Nanobody mutations at the surface of UPF0102 protein SA87_09170

The target is the UPF0102 protein SA87_09170, from a bacterium of the Terrabacteria group; the sequence used may be one domain of it. The binding site spans a helix near its N-terminus and the neighbouring loops and strands.

Target sequence: MGEALALEHLVARGFRPIDRNVRTRYGEIDLIGEMDGCLVFVEVRTRRGTAFGTGRESVTGRKQARLRRLAAAYLARSGRGEVPVRFDVVEVTFAGGAAAIVHLAGAF

Starting nanobody (VHH) sequence: QVQLQESGGGLVQAGGSLRLSCVASGRIFDTDLMVWFRQAPGKERKFVAAIIRSRTNYAESVKGRFTISRDNAKNTVHLQMNSLKPEDTAVYYCHSWKLSTKDQYWGKGTQVTVSS

Residues are numbered sequentially along each chain, not by an antibody scheme. All structures and binding outcomes here come from computation, and none from measurement.

At the start, the nanobody's CDR2 lies along the target's helix, around Glu8 and Val11, while CDR1 and the framework meet the target's Pro17. CDR3 reaches the strand carrying the target's Asp19 and Arg20. Each trial mutates the current lead, initially this starting design, and is compared with it.

1. What does Asp103Gly do in CDR3? It makes a better predicted binder and becomes the current lead. The aspartate only grazes the target's Arg20, whereas glycine forms a backbone hydrogen bond to it, and the binder's Trp97 gains contact with the target's Phe15. Glycine's flexibility may let the loop settle closer to the strand.

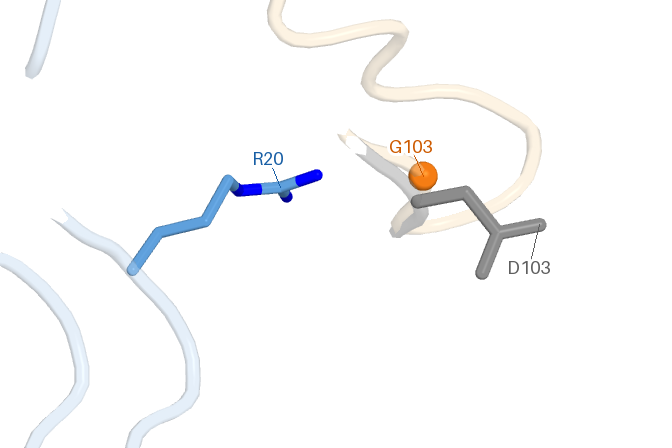
Asp103Gly beside the target's Arg20, with the old side chain in gray, the new one in orange and target residues in blue. In every panel, a dashed line is a polar contact in that particular model; a bond that most other predictions lack is treated as absent in the text.

2. How does Arg55Leu/Asn57Ser/Gly103Ser fare? The variant is a far poorer predicted binder, with no reliable docked position. In the lead, Arg55 of CDR2 rests on the target's Glu8 and Ala12, Asn57 hydrogen-bonds to the backbone of the target's Phe15, and Gly103 bonds to Arg20. Serine may be too short to stand in for asparagine, but the three effects cannot be separated.

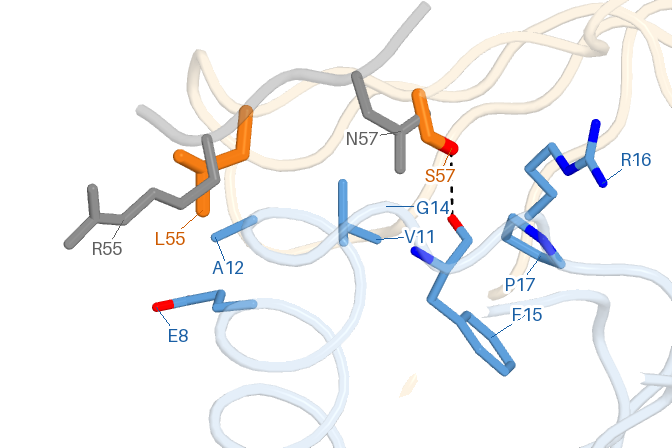
Asn57Ser and Arg55Leu near the target's Glu8, Ala12, Gly14 and Phe15.

3. What happens with Trp97Leu in CDR3? A far poorer predicted binder results. The tryptophan lies against the target's Leu7, Phe15, Pro17, Asp19, Arg20 and Leu31, and with leucine no credible complex emerges. Leucine is also hydrophobic, but it probably cannot span this patch as the broad, flat indole ring does.

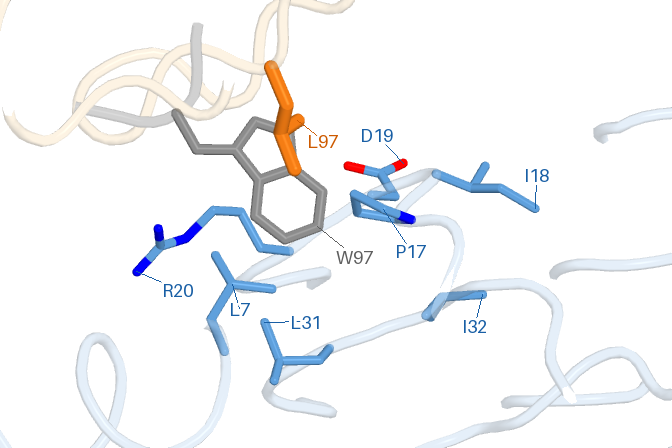
Trp97Leu with the target's Leu7, Pro17, Asp19, Arg20 and Leu31.

4. What is the effect of Gly103Gln? This CDR3 variant is a poorer predicted binder. Glutamine merely brushes the target's Arg20, without the backbone hydrogen bond. The binder's Val35 also loses the target's Pro17, and Trp97 loses Phe15. Like the original aspartate, glutamine may restrict a loop shape that glycine allows.

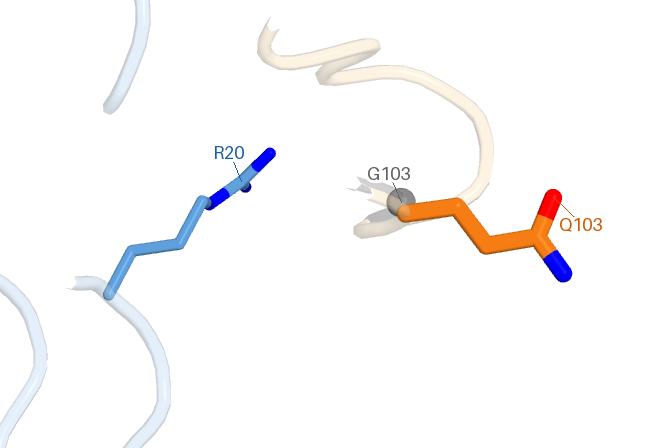
Gly103Gln next to the target's Arg20.

5. Where does Leu33Ile/Val35Leu/Ile52Val leave the design? It is a far poorer predicted binder, and its placement is uncertain. The lead's Leu33 and Val35 in CDR1 press on the target's Pro17, while Ile52 in CDR2 covers Leu7, Glu8 and Val11. All three mutations keep hydrophobic character, which suggests that shape matters in at least one of these positions.

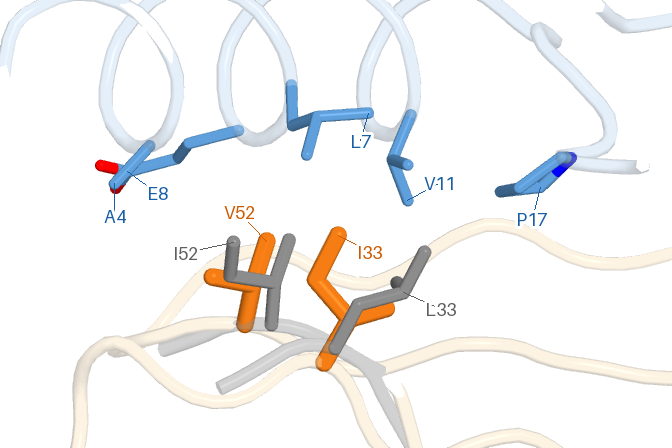
Ile52Val and Leu33Ile with the target's Leu7, Glu8, Val11 and Pro17.

6. What comes of Leu33Phe/Tyr58Val/Gly103Ser? The combination gives a far poorer predicted binder that does not dock convincingly. Before the change, Leu33 sits on the target's Pro17, Tyr58 of CDR2 hardly reaches Arg16, and Gly103 bonds to Arg20. Phenylalanine could crowd the proline, or serine could stiffen CDR3, but no mutation is isolated here.

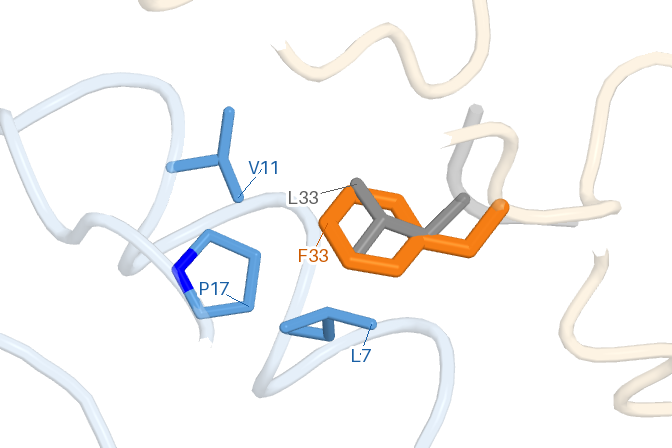
Leu33Phe near the target's Leu7, Val11 and Pro17.

7. How does Leu33Lys affect the design? On its own, this CDR1 mutation makes a far poorer predicted binder. Leucine offers a nonpolar surface to the ring of the target's Pro17, and the lysine variant has no dependable binding mode. Placing a charge among Pro17 and the nearby Leu7 and Val11 is probably costly.

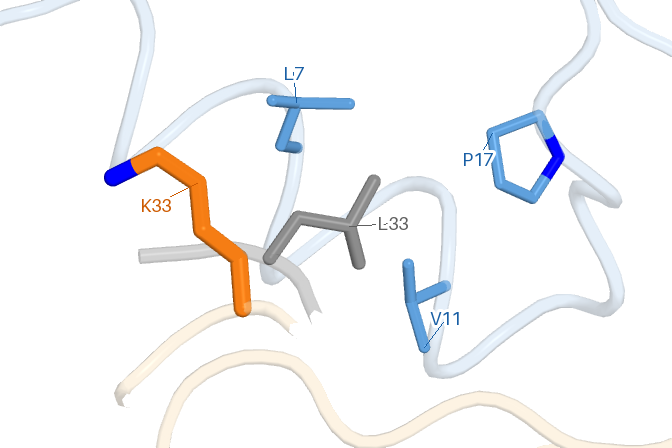
Leu33Lys, laid onto the earlier design's pose, with the target's Leu7, Val11 and Pro17.

8. And Arg55His in CDR2? It is a far poorer predicted binder. Arginine touches the target's Glu8 and Ala12, but histidine keeps only Ala12. Although the binder's Leu33 gains the target's Leu7, Thr31 loses Ala4, Trp97 loses Phe15, and Gly103 loses its bond to Arg20. Such scattered changes suggest that the rigid ring fits the helix awkwardly and shifts the whole nanobody.

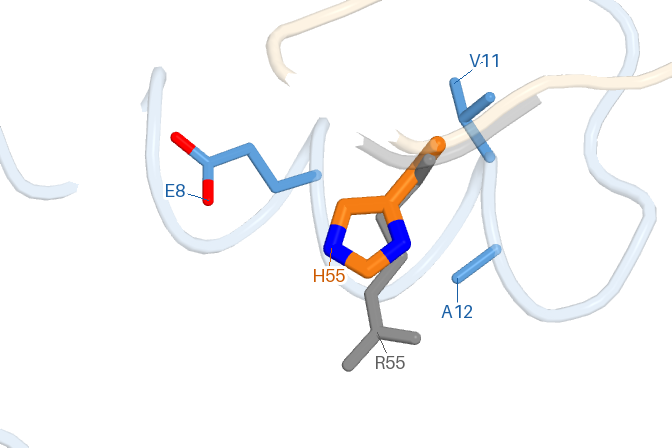
Arg55His beside the target's Glu8, Val11 and Ala12.

9. What does Ile52Arg change? The nanobody becomes a far poorer predicted binder, with no trustworthy pose. In CDR2, isoleucine fits against the target's Leu7, Glu8 and Val11. Arginine might in principle pair with the glutamate, but a long, charged side chain seems ill suited to this largely nonpolar stretch of helix.

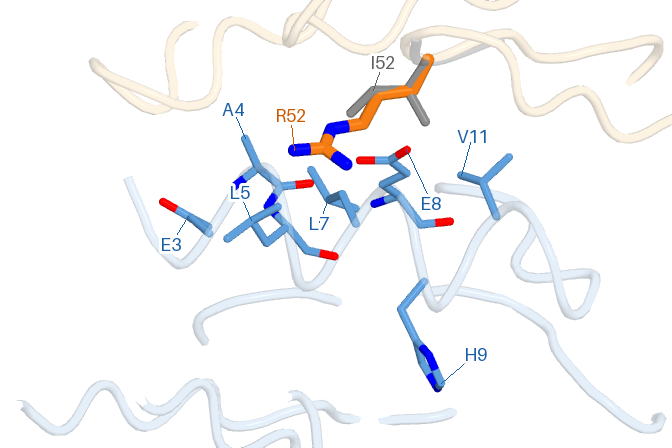
Ile52Arg, laid onto the earlier design's pose, with the target's Ala4, Leu7, Glu8 and Val11.

10. How does Trp97Tyr compare with the current lead? It too is a far poorer predicted binder, and it cannot be placed with confidence. Tyrosine keeps an aromatic ring where tryptophan bridges the target's Leu7, Pro17, Arg20 and Leu31, but the ring is smaller and carries a hydroxyl. Together with the leucine result, this points to a need for tryptophan's size and shape.

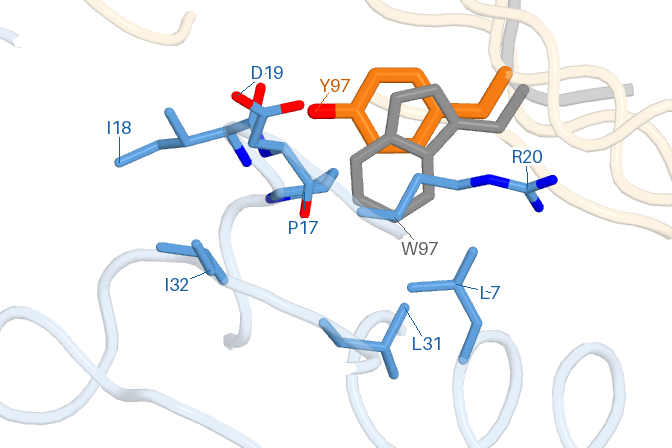
Trp97Tyr among the target's Leu7, Pro17, Asp19, Arg20 and Leu31.

11. What follows from Ile52Glu/Arg53Ser/Lys102Ile? The result is a far poorer predicted binder without a well-defined complex. In the lead, Ile52 lies on the target's helix, Arg53 forms a salt bridge with Glu8, and Lys102 of CDR3 makes a backbone hydrogen bond to Arg20. Adding a negative charge near Glu8 while removing its positive partner is a plausible cause, though untested separately.

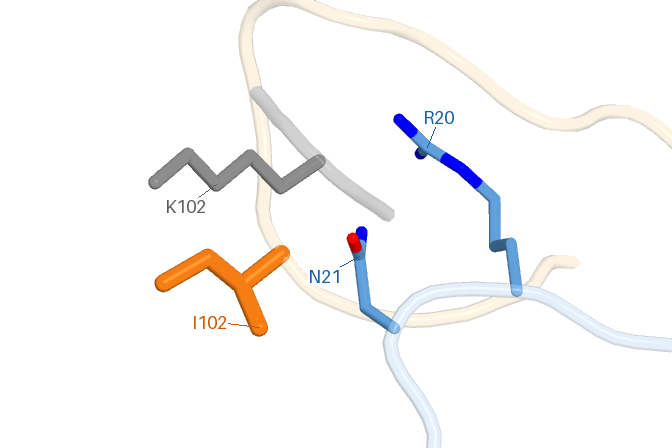
Lys102Ile, laid onto the earlier design's pose, with the target's Arg20 and Asn21.

12. What does Phe29Ala/Ala59Val bring? The pair yields a better predicted binder, which takes over as the current lead. In CDR2, Ala59 scarcely meets the target's Arg16, while the larger valine packs against it. Position 29 in CDR1 has no consistent target contact before or after. The added packing may help, but an indirect effect of Phe29Ala cannot be excluded.

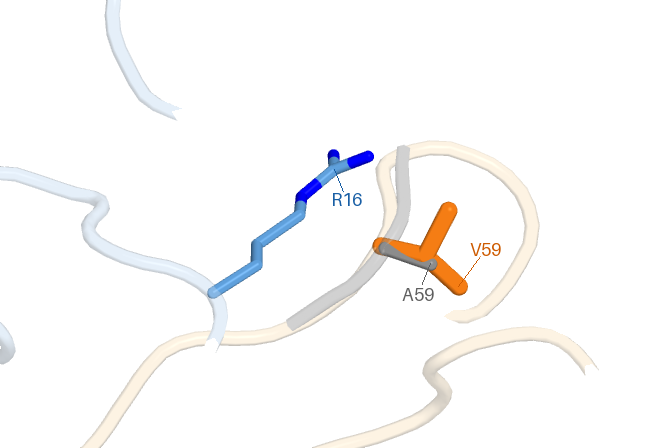
Ala59Val beside the target's Arg16.

13. What about Tyr58Arg in CDR2? The variant is about as good a predicted binder as the current lead, which stays in place. Tyrosine only skims the target's Arg16, and arginine makes no lasting contact, so this side chain seems to contribute little. Elsewhere, the binder's Lys102 comes near the like charge of the target's Arg23.

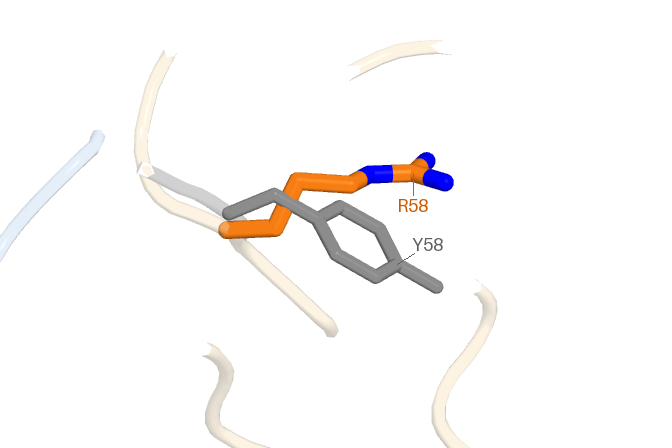
Tyr58Arg, with no target residue close enough to be drawn.

14. How does Arg55Ala/Tyr58Arg/Leu99Ser turn out? This is a better predicted binder, and all three mutations pass into the current lead. Ala55 keeps arginine's contacts with the target's Glu8 and Ala12 and adds Val11. Arg58 again has no stable contact, and Ser99 in CDR3 gives up leucine's contact with Ala4. The binder's Thr31 now reaches the target's Met1, Arg53 reaches Leu5, and Ser54 makes a backbone hydrogen bond to Glu8. A small residue at 55 may let CDR2 approach the helix, although the gain belongs to the set.

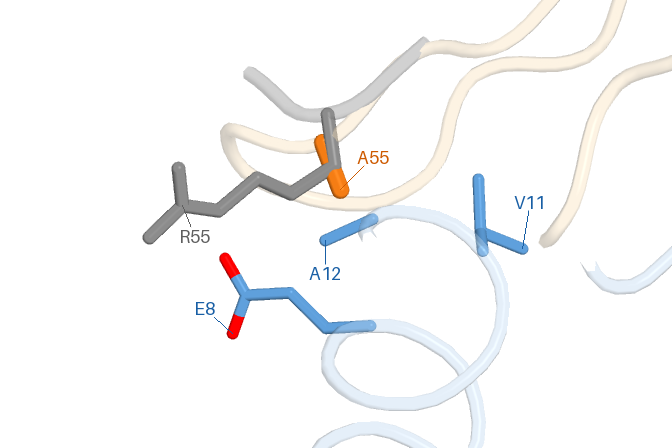
Arg55Ala with the target's Glu8, Val11 and Ala12.

15. What does Thr31Ser/Ile52Gly do? It produces a far poorer predicted binder with no clear docking position. The lead's Thr31 in CDR1 touches the target's Met1 and Ala4, and Ile52 now covers Ala4 as well as Leu7, Glu8 and Val11. Both mutations remove nonpolar surface from the helix, and glycine could leave a sizeable gap, but their shares are unknown.

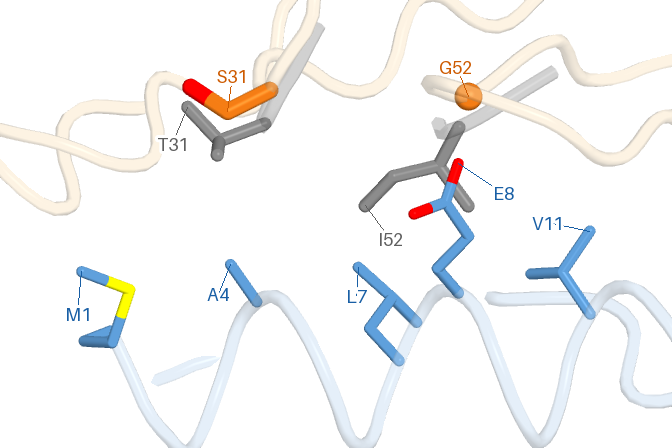
Ile52Gly and Thr31Ser with the target's Met1, Ala4, Leu7, Glu8 and Val11.

16. What is the outcome of Lys102Thr in CDR3? The variant is neither a better nor a poorer predicted binder, and the lead keeps lysine. Lys102 now has a salt bridge with the target's Glu3 and a backbone hydrogen bond to Asn21, whereas threonine simply rests on Asn21. The binder's Trp97 loses the target's Phe15, but Thr101 gains a backbone bond to Arg20, which may compensate.

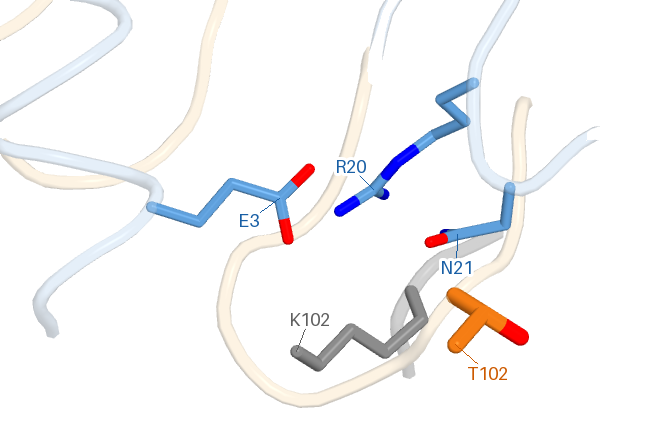
Lys102Thr near the target's Glu3, Arg20 and Asn21.

17. How does Thr31Ile/Val59Lys/Lys98Arg perform? It is a far poorer predicted binder, lacking a reliable pose. In the lead, Thr31 meets the target's Met1 and Ala4, Val59 now only grazes Arg16, and Lys98 of CDR3 forms a backbone hydrogen bond to Arg20. Crowding at 31 or charge repulsion at 59 is conceivable, but the contacts do not settle the cause.

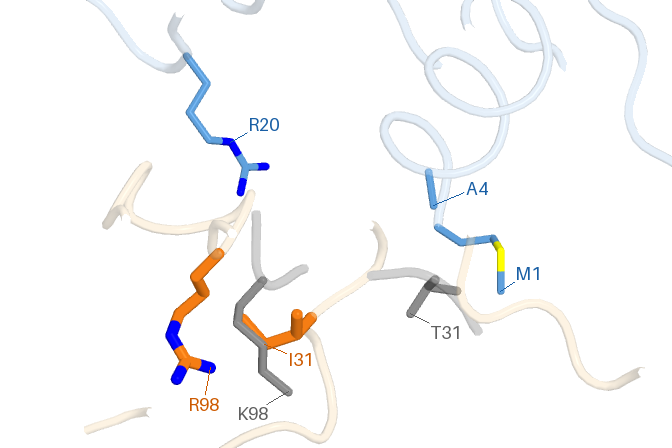
Thr31Ile and Lys98Arg, laid onto the earlier design's pose, with the target's Met1, Ala4 and Arg20.

18. What results from Val35His/Asn57His/Lys102Leu? Together they make a far poorer predicted binder whose position on the target is unresolved. The lead's Val35 lies on the target's Pro17, Asn57 hydrogen-bonds to the backbone of Val11 and Phe15, and Lys102 pairs with Glu3. Since threonine is tolerated at 102, the bulkier histidines are reasonable suspects, though leucine is not cleared.

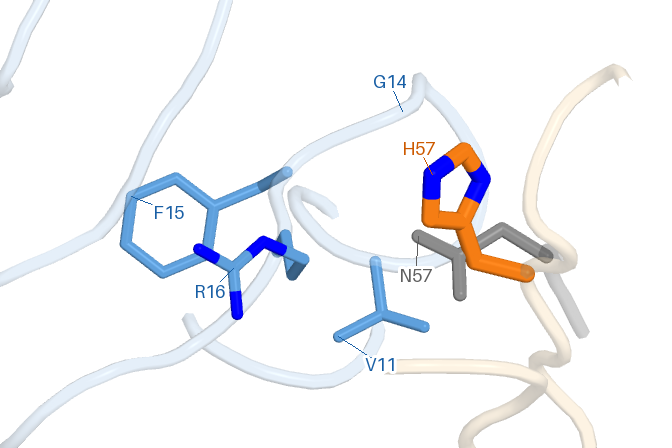
Asn57His with the target's Val11, Gly14, Phe15 and Arg16.

19. What happens with Ile52Trp/Trp97Tyr? The outcome is a far poorer predicted binder with no convincing complex. The mutations replace Ile52 on the target's helix and Trp97 on the patch around Leu7, Pro17 and Leu31. Trp97Tyr alone has a similar effect in an earlier lead, so this trial says little about tryptophan at 52.

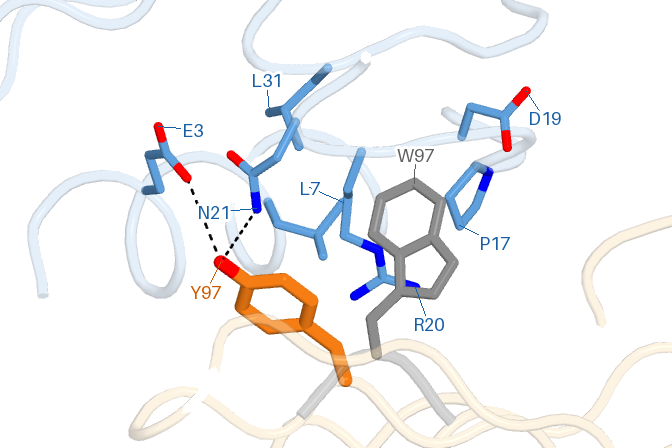
Trp97Tyr with the target's Leu7, Pro17, Asp19, Arg20 and Leu31.

The best design overall comes from trial 14 and carries Phe29Ala/Arg55Ala/Tyr58Arg/Ala59Val/Leu99Ser/Asp103Gly. It is a far better predicted binder than the start, and its interface is modelled with confidence.

Final nanobody sequence: QVQLQESGGGLVQAGGSLRLSCVASGRIADTDLMVWFRQAPGKERKFVAAIIRSATNRVESVKGRFTISRDNAKNTVHLQMNSLKPEDTAVYYCHSWKSSTKGQYWGKGTQVTVSS

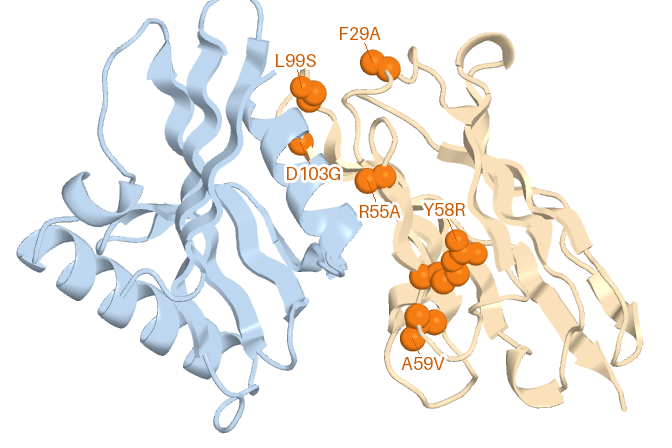
The whole final complex, with the target in pale blue, the binder in pale orange and the side chains that differ from the start as orange spheres.

Against this target, the predictions favor a closely fitted nonpolar centre. The binder's Trp97 spans the patch around the target's Leu7, Pro17 and Leu31, and Ile52 lies along the helix. Leu33 and Val35 cover Pro17, along with the framework's Phe47, which is never varied.

Around that centre, they favor glycine at binder position 103 and, with less direct evidence, alanine at 55. The best design also uses the binder's Arg53 and Ser54 to engage the target's Glu8, Asn57 to bond to the backbone of Val11 and Phe15, and Lys98 and Gln104 to hold Arg20 and Asp19, although none is tested alone. Binder positions 58 and 102 have some latitude, accepting arginine and threonine respectively.

The predictions argue against a smaller residue at 97, a positive charge at 33 or 52, histidine at 55 and glutamine at 103. Even conservative hydrophobic swaps, made together at 33, 35 and 52, are expected to weaken binding greatly.